# Designing a minibinder against dienelactone hydrolase

The target is dienelactone hydrolase from Actinomycetota.

Target sequence: MASSILPACVSREFSCWATRKTSPVTVWLRALARQMHGECGGPGVGAVGMCFTGGFALAMMVDDVLLAPVLSQPSLPFALSKRHKRDLGISDEDLAQVKARCAAEPELRLLGLRFSNDRLSPPERFQHLKEELGDSFVAVEIDSSPGNEWGNRKAAHSVLTEDLKDEPGHPTKDALDQVLALFREKLLTN

Starting minibinder: MSKIKISVEPLESTEIDMGDGEKLYALTLKITIEVDGIKTDYTFILVIKASEGSPNLLELVKQ

Backbone model:
């Protein structure tokens, strides 16, 4: 698989386009999720977006079929300015719908994961999510500062994949367990 | 003016063992974003419980 980071990191046009163009791909993903639910049954679907696809799970929350949204190291738009660092990669209209859904469904949770030293996934974006969604947004921030006690490299980025340490008590393992707990709570209905 | 293309294709369908005999099914998607001929691949995962059997998640993308 080609590196998902290198070409996108240098493109200012890509960052601007991504903020304007995320809606078409998320409309398609929402349609797929509805079809999966209709054919498979169950209470609904979960979604895990990572890095450049992190914000897609947020945008999909406009549909009630999405019960377990996870944003792992959401990295778009690129953190090129104070405005971009806070930008959620979602239209004002879709964000308003997500906020309304969170208010109507107080048990709904959006889970966010990031390493604290990850400059591609700025803390300001999670702060903005908390401001907009309140208690519905659950942020899991893992220490990756130089010298951290967990052995996380300072460029750690991929919480659930490349930088995951499958060791009891490790905060990346705890983050994975929280994702699975969300899936159990929302997707496994007895 | 940049030319931007987005494509989505299924990469794999897997089981997630949740314990106690319960399973979830994950569809891993490759999302390719092309800007001015430069392609970058990204992962997105959809997860669902099935009421019966093992669902054919890979066929759903073709529809």
């Amino acid at each position: 698989m080609a590196s998902s980071i290198l070409p996108a990191c240098v493109s200012r046009e890509f960052s601007c386009w991504a903020t304007r163009k995320t809606s078409p791909v998320t409309v398609w993903l929402r349609a797929l999720a509805r079809q999966m639910h209709g054919e498979c049954g169950g209470p609904g679907v979960g979604a895990v977006g990572m890095c450049f696809t992190g914000g897609f799970a947020l945008a999909m929350m406009v549909d009630d079929v999405l019960l377990a949204p996870v944003l792992s190291q959401p990295s778009l738009p690129f953190a090129l300015s104070k405005r971009h660092k806070r930008d959620l990669g979602i239209s004002d209209e879709d964000l308003a719908q997500v906020k309304a859904r969170c208010a109507a469904e107080p048990e709904l949770r959006l889970l966010g994961l990031r390493f604290s030293n990850d400059r591609l996934s700025p803390p300001e974006r999670f702060q903005h999510l908390k401001e907009e969604l309140g208690d519905s947004f659950v942020a899991v921030e893992i220490d990756s500062s130089p010298g951290n006690e967990w052995g996380n490299r300072k460029a750690a980025h991929s919480v659930l994949t490349e930088d995951l340490k499958d060791e009891p008590g490790h905060p990346t393992k705890d983050a994975l367990d929280q994702v699975l707990a969300l899936f159990r709570e929302k997707l496994l209905t007895n | 003016m940049s030319k931007i293309k987005i494509s989505v294709e299924p990469l794999e369908s897997t089981e997630i063992d949740m314990g106690d005999g319960e399973k979830l099914y994950a569809l891993t998607l490759k999302i390719t974003i092309e800007v001015d001929g430069i392609k970058t691949d990204y992962t997105f995962i959809l997860v669902i419980k099935a009421s019966e059997g093992s669902p054919n998640l890979l066929e759903l993308v073709k529809q």

All structures and binding outcomes here come from a computational model, and none has been measured.

## The rim of the interface

Q: Binder I38, on the third strand, has no consistent contact with the target. What does I38L do to the starting design?

A: Predicted binding is unchanged, so the starting design remains the current lead. Leucine finds no lasting partner either, which probably explains why moving the side chain's branch point matters little.

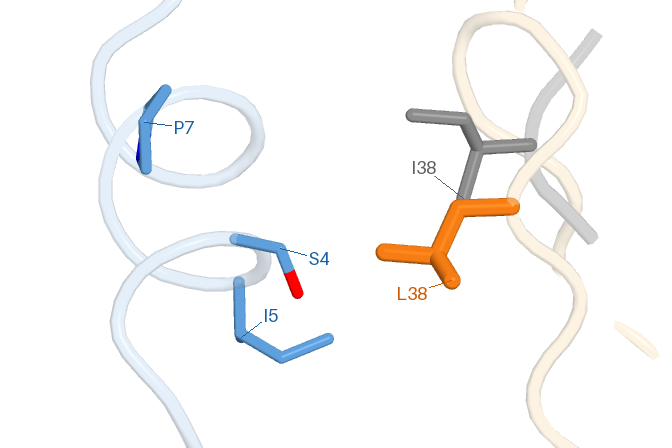
I38L near target S4, I5 and P7, with the old side chain in gray, the new one in orange and target residues in blue. Each close-up shows one of several predicted models, with close polar atoms joined by dashes; some don't hold up in repeat predictions, and the text doesn't count them.

Q: Binder K23, on the second strand, only grazes target L188. Does reversing its charge with K23E matter?

A: The change is predicted to be neutral and is not kept. E23 brushes L188 just as lightly, and neither charge appears to have a partner. Elsewhere, binder S2 meets target E13 and binder S51 gains a hydrogen bond to the backbone of target C40, without evident benefit.

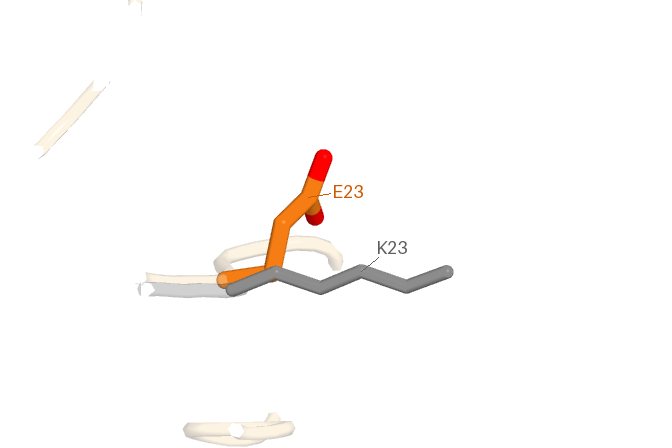
K23E, with no target residue near enough to be drawn.

## The binder's strands and the target's C-terminal helix

Q: Binder L24 rests on target F183, L187 and L188, and binder L29 on target L32. Binder F44 fills a pocket of target L29, A47, V48, G49, T53, F56, A57 and M60, while binder V47 pairs its backbone with target G46 and touches F183 and L187. How does L24W+L29M+F44G+V47A fare?

A: It scores far below the current lead and is discarded. The model cannot place this binder reliably, so no new contacts can be described. Glycine and alanine plausibly strip away buried hydrophobic surface, and tryptophan may crowd its site, but the trial cannot apportion the blame.

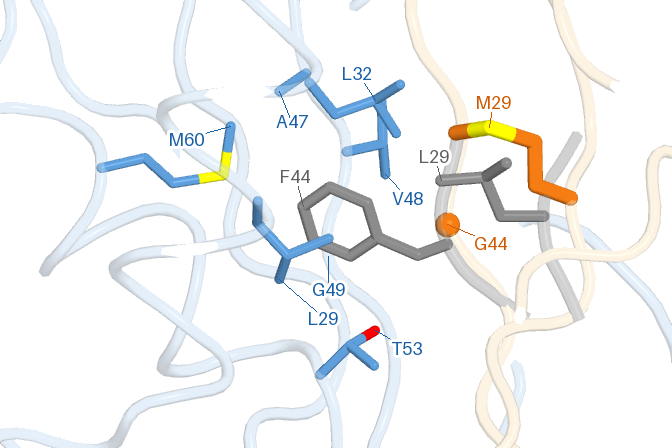
F44G and L29M, with target L29, L32, A47, V48, G49, T53 and M60.

Q: What if L24M alone alters the binder leucine lying against target F183, L187 and L188?

A: Predicted binding holds level, and leucine stays. M24 touches the same residues of the C-terminal helix, suggesting that this greasy patch accepts a flexible hydrophobic side chain of similar size. Nearby, binder M18 loses contact with target L180.

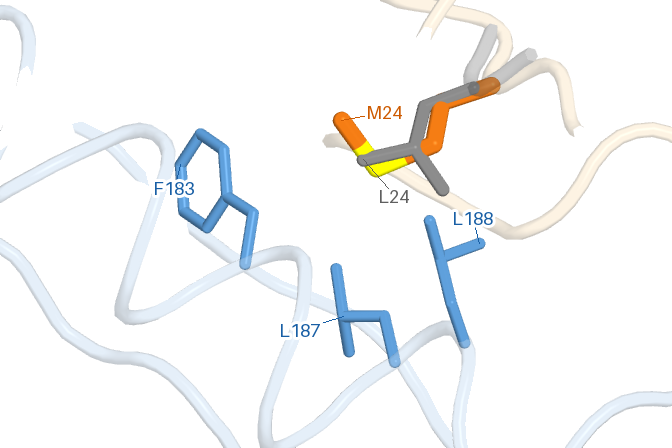
L24M against target F183, L187 and L188.

## The binder's helix and the flanks of its sheet

Q: Binder Q63, just beyond the helix, forms a hydrogen bond with target Q35. What follows from shortening it with Q63N?

A: The variant scores about level with the current lead and is set aside. N63 hardly reaches Q35, and the hydrogen bond disappears. A polar contact at the chain's end may be worth little because water can replace it.

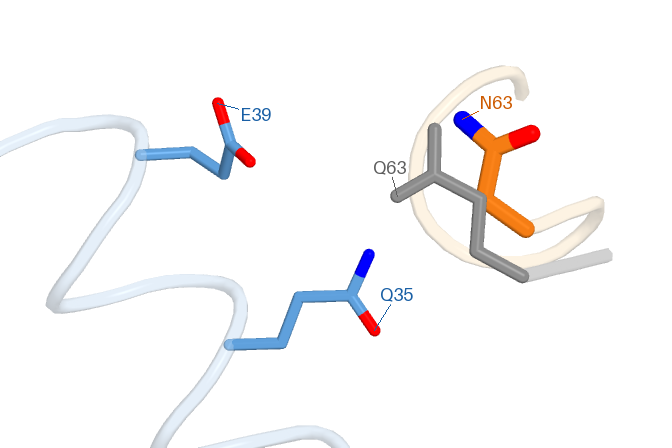
Q63N near target Q35 and E39.

Q: Binder M18, on the first strand, lies against target L180, R184 and L188, with a backbone hydrogen bond to R184. Binder L29 touches target L32, binder T40 touches target S4, and L60 on the binder's helix meets target Q35, M36 and E39. What is expected of M18Y+L29F+T40Q+L60M?

A: The combination is predicted to be neutral, and none of it is carried forward. Y18 packs against the same neighbors but hydrogen-bonds to the backbone of target L180 in place of R184. F29 and M60 on the binder keep their predecessors' partners, while Q40 lets go of S4. Small gains and losses elsewhere include a broken backbone bond between binder S51 and target C40. The effects may cancel, or each may be small.

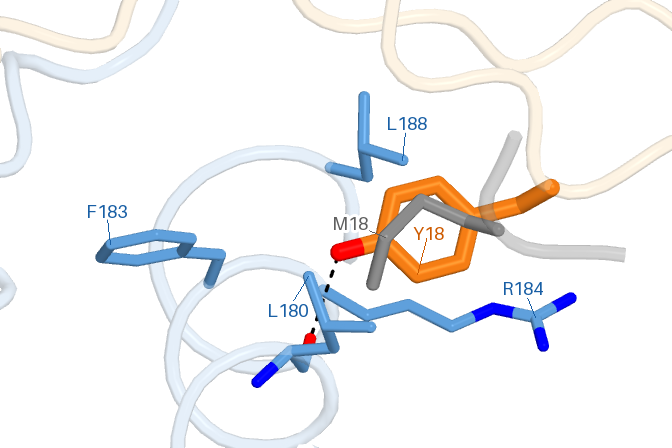
M18Y with target L180, F183, R184 and L188.

Q: Binder I33, on the second strand, leans on target F14 and W17. Does its isomer, introduced by I33L, behave differently?

A: Predicted binding is improved, and this variant becomes the current lead. L33 contacts target I5 and the loop residue F52 instead. Size and hydrophobicity are essentially the same, so shape is the likely cause: branching farther from the backbone may let leucine fit against the F52 ring.

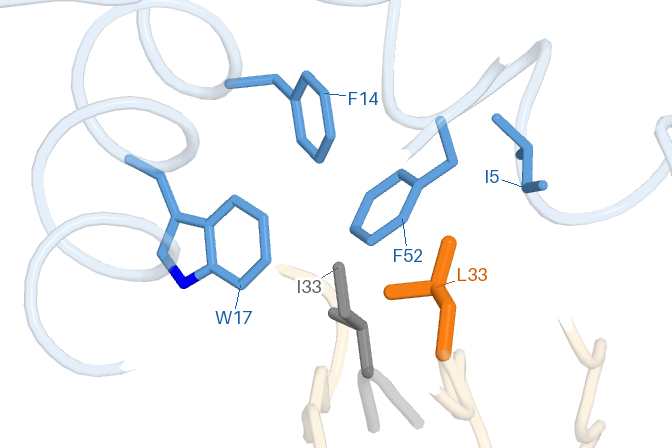
I33L among target I5, F14, W17 and F52.

Q: With L33 in place, binder L60 still lies across target Q35, M36 and E39. What does the opposite isomer swap, L60I, bring?

A: It leaves predicted binding unchanged and is not adopted. I60 meets the same residues, so this stretch of target helix seems indifferent to where the side chain branches.

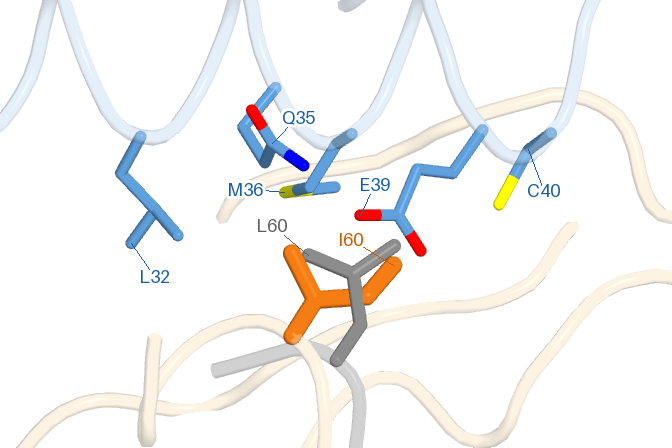
L60I with target L32, Q35, M36, E39 and C40.

## The paired strands and the central pocket

Q: Binder I45, on the third strand, shares a backbone hydrogen bond with target V48 and touches target M50. How does the larger ring of I45F fare?

A: It scores about the same, so isoleucine remains. F45 preserves the bond and the M50 contact and adds packing against target V48. Binder T43 also reaches M50, while binder F44 loses target A57. The backbone pairing, which either residue can supply, may matter more here than extra bulk.

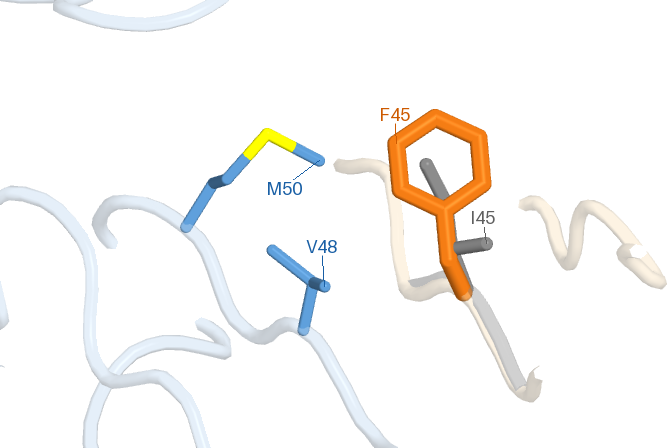
I45F beside target V48 and M50.

Q: Binder L27 touches target M36, and binder I31 touches target T53 and F56. Binder I48 sits among target M36, H37, C40 and V45, and binder L60 against target Q35, M36 and E39. What happens with L27M+I31V+I48V+L60R?

A: This design is expected to be a stronger binder, and all four changes enter the current lead. The binder shifts on the target, and R60 forms a salt bridge with E39. Binder M27 keeps M36, V31 adds target F52, and binder V48 gives up only H37. Binder Y25, T43 and L46 pick up target M36, M50 and A33 respectively, while target C40 loses its backbone bond to binder S51 and its contact with binder P55. Charge pairing may help, and the smaller valines may let the sheet settle, but no change is tested alone.

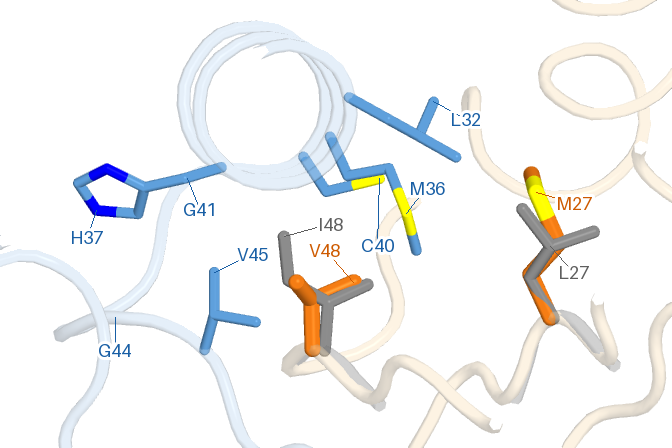
I48V and L27M, with target residues including L32, M36, H37, C40 and V45.

Q: Binder F44 still occupies the pocket of target L29, A47, V48, G49, T53, F56, A57 and M60. What is the effect of F44L?

A: The change is predicted to be neutral, and phenylalanine is retained. L44 reaches only target L29, G49, T53 and F56. Binder L46 now touches target M60, and binder T43 loses M50. The pocket apparently does not require an aromatic ring, perhaps because leucine fills enough of it with a neighbor's help.

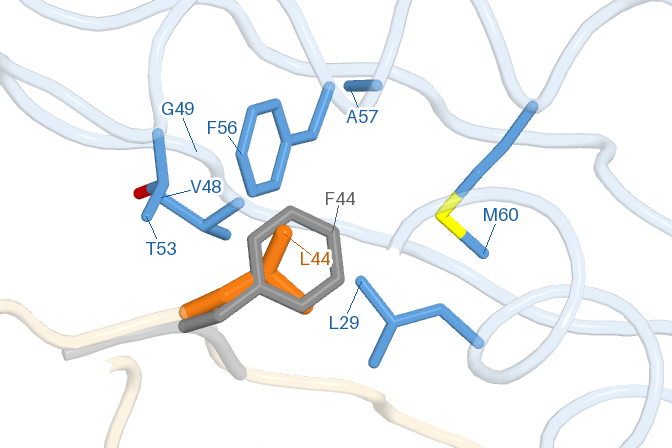
F44L among target L29, V48, G49, T53, F56, A57 and M60.

Q: Binder F44 sits in that pocket, with I45 beside it bonding to target V48 and touching M50. Binder V8 contacts target V25 and W28, and binder V61 contacts target L32. Where does V8I+F44A+I45L+V61W land?

A: Predicted binding is reduced, and the current lead stands. The binder moves, with A44 only skimming target V48, M50 and T53. L45 keeps the backbone bond, I8 turns to target L29, and W61 spreads over target L32, Q35 and M36. Binder I6 and V31 both lose target F52. An underfilled pocket is a reasonable suspect, although the other changes could contribute.

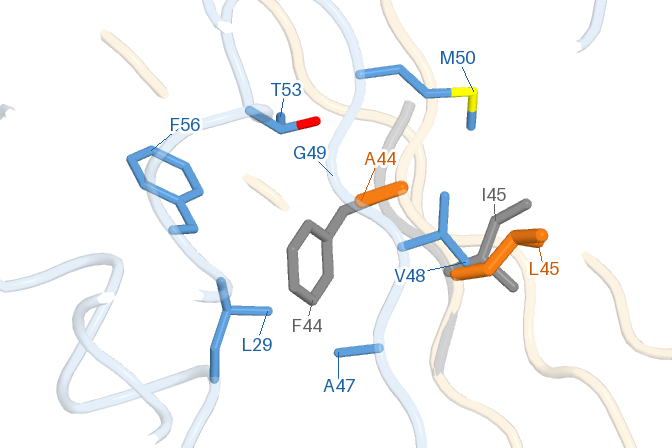
F44A and I45L, with target L29, A47, V48, G49, M50, T53 and F56.

Q: Along the strand from the pocket-filling F44, binder V48 touches target M36, C40 and V45. On the binder's helix, S54 brushes target C40 and L57 meets target M36 and E39. What comes of F44S+V48D+S54W+L57N?

A: The set is predicted to be strongly deleterious and is dropped. In a shifted arrangement, binder S44, D48 and N57 hydrogen-bond to target T53, H37 and E39 respectively, and W54 lies on M36 and C40. Binder I6 and V31 again lose F52. The new bonds probably cannot repay the lost hydrophobic packing and the cost of removing polar groups from water, though no individual change can be singled out.

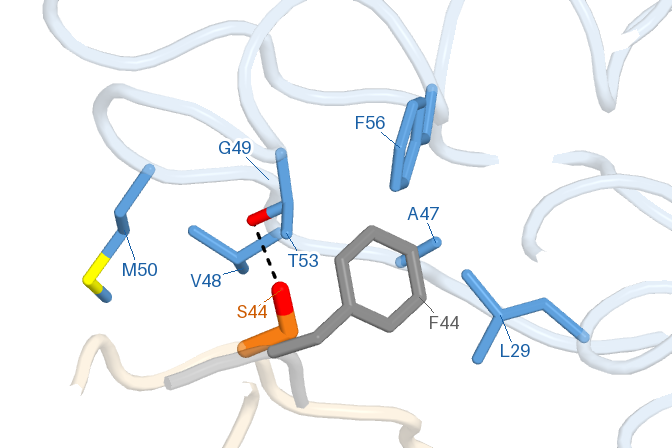
F44S with target L29, A47, V48, G49, M50, T53 and F56.

## The target helices around the pocket

Q: Binder G53, in the loop before the helix, makes no lasting target contact. What does giving it a side chain with G53N do?

A: The variant scores above the current lead and replaces it. N53 hydrogen-bonds to the backbone of target E39, and binder S51 gains a bond to the backbone of C40. Carbonyls at the end of a helix often lack partners, so the loop may be capping this target helix.

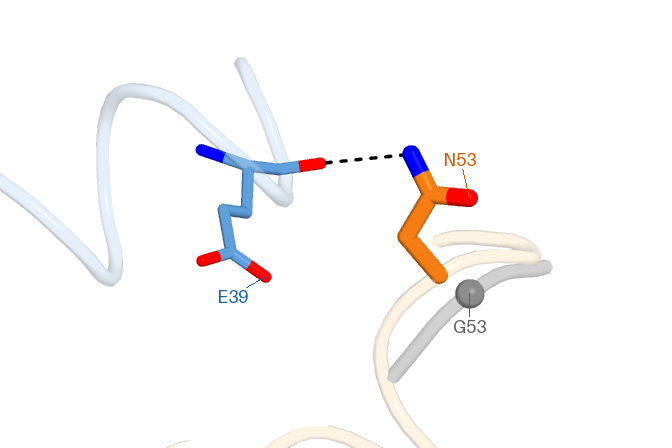
G53N next to target E39.

Q: Binder L24 still contacts target F183, L187 and L188. How does L24I compare?

A: Predicted binding is unchanged, and leucine is kept. I24 holds F183 and L188 but loses L187. As with methionine, the patch seems tolerant of a medium-sized hydrophobic residue of a different shape.

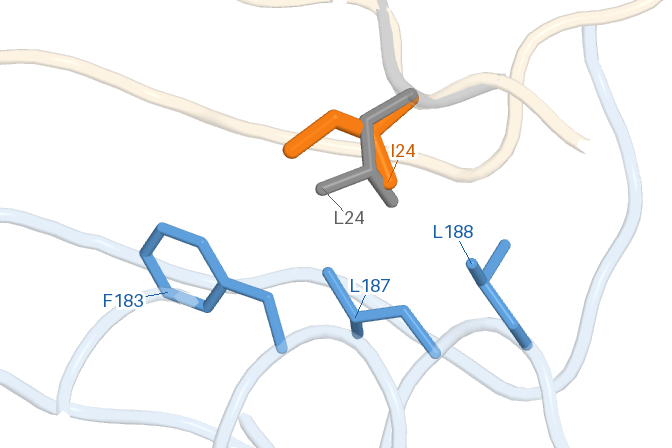
L24I with target F183, L187 and L188.

Q: In the current lead, binder I6 on the first strand nestles among target K21, T22, V25 and F52. What does I6Y do?

A: The result is expected to be a weaker binder, so isoleucine stays. Y6 touches target W17 and V25 and gives up the other partners. Binder L29 also loses target W28, and binder V31 loses F52. The long, rigid ring probably fits this site poorly and loosens the packing nearby.

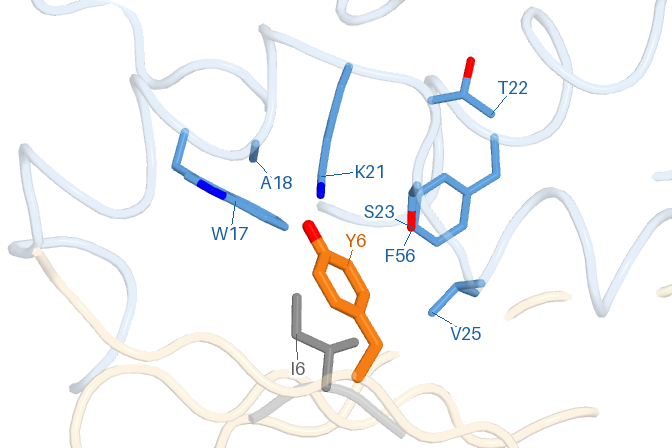
I6Y with target residues including W17, K21, T22, V25 and F56.

## The whole interface

The best design overall carries L27M+I31V+I33L+I48V+G53N+L60R. It scores far above the starting design, and its interface is modelled with confidence.

Final sequence: MSKIKISVEPLESTEIDMGDGEKLYAMTLKVTLEVDGIKTDYTFILVVKASENSPNLLERVKQ

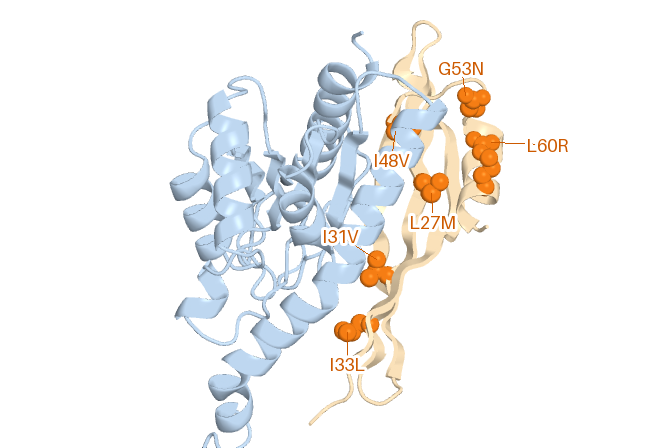
The final complex, with the target in pale blue, the binder in pale orange and side chains that differ from the start as orange spheres.

The predictions favor a binder whose third strand pairs with the target's strand, through backbone bonds from binder I45 and V47 to target V48 and G46. Hydrophobic side chains surround that pairing. Binder position 44 does comparably well with phenylalanine or leucine in the central pocket, position 45 with isoleucine or phenylalanine, and position 24 with leucine, methionine or isoleucine against the C-terminal helix.

Shape appears to matter more around target F52, where binder I6, V31 and L33 gather. Leucine is preferred to isoleucine at 33, and isoleucine to tyrosine at 6. Near target E39 and C40, the predictions favor polar partners: asparagine at binder position 53 for the target backbone, and possibly arginine at 60 for the glutamate, though R60 is supported only together with binder M27, V31 and V48.

The predictions argue against a bulky ring at binder position 6, and against combinations that shrink position 44 to glycine, alanine or serine or put polar residues on the hydrophobic contacts at 48 and 57. They favor keeping the center filled and nonpolar, with added side-chain hydrogen bonds at its rim.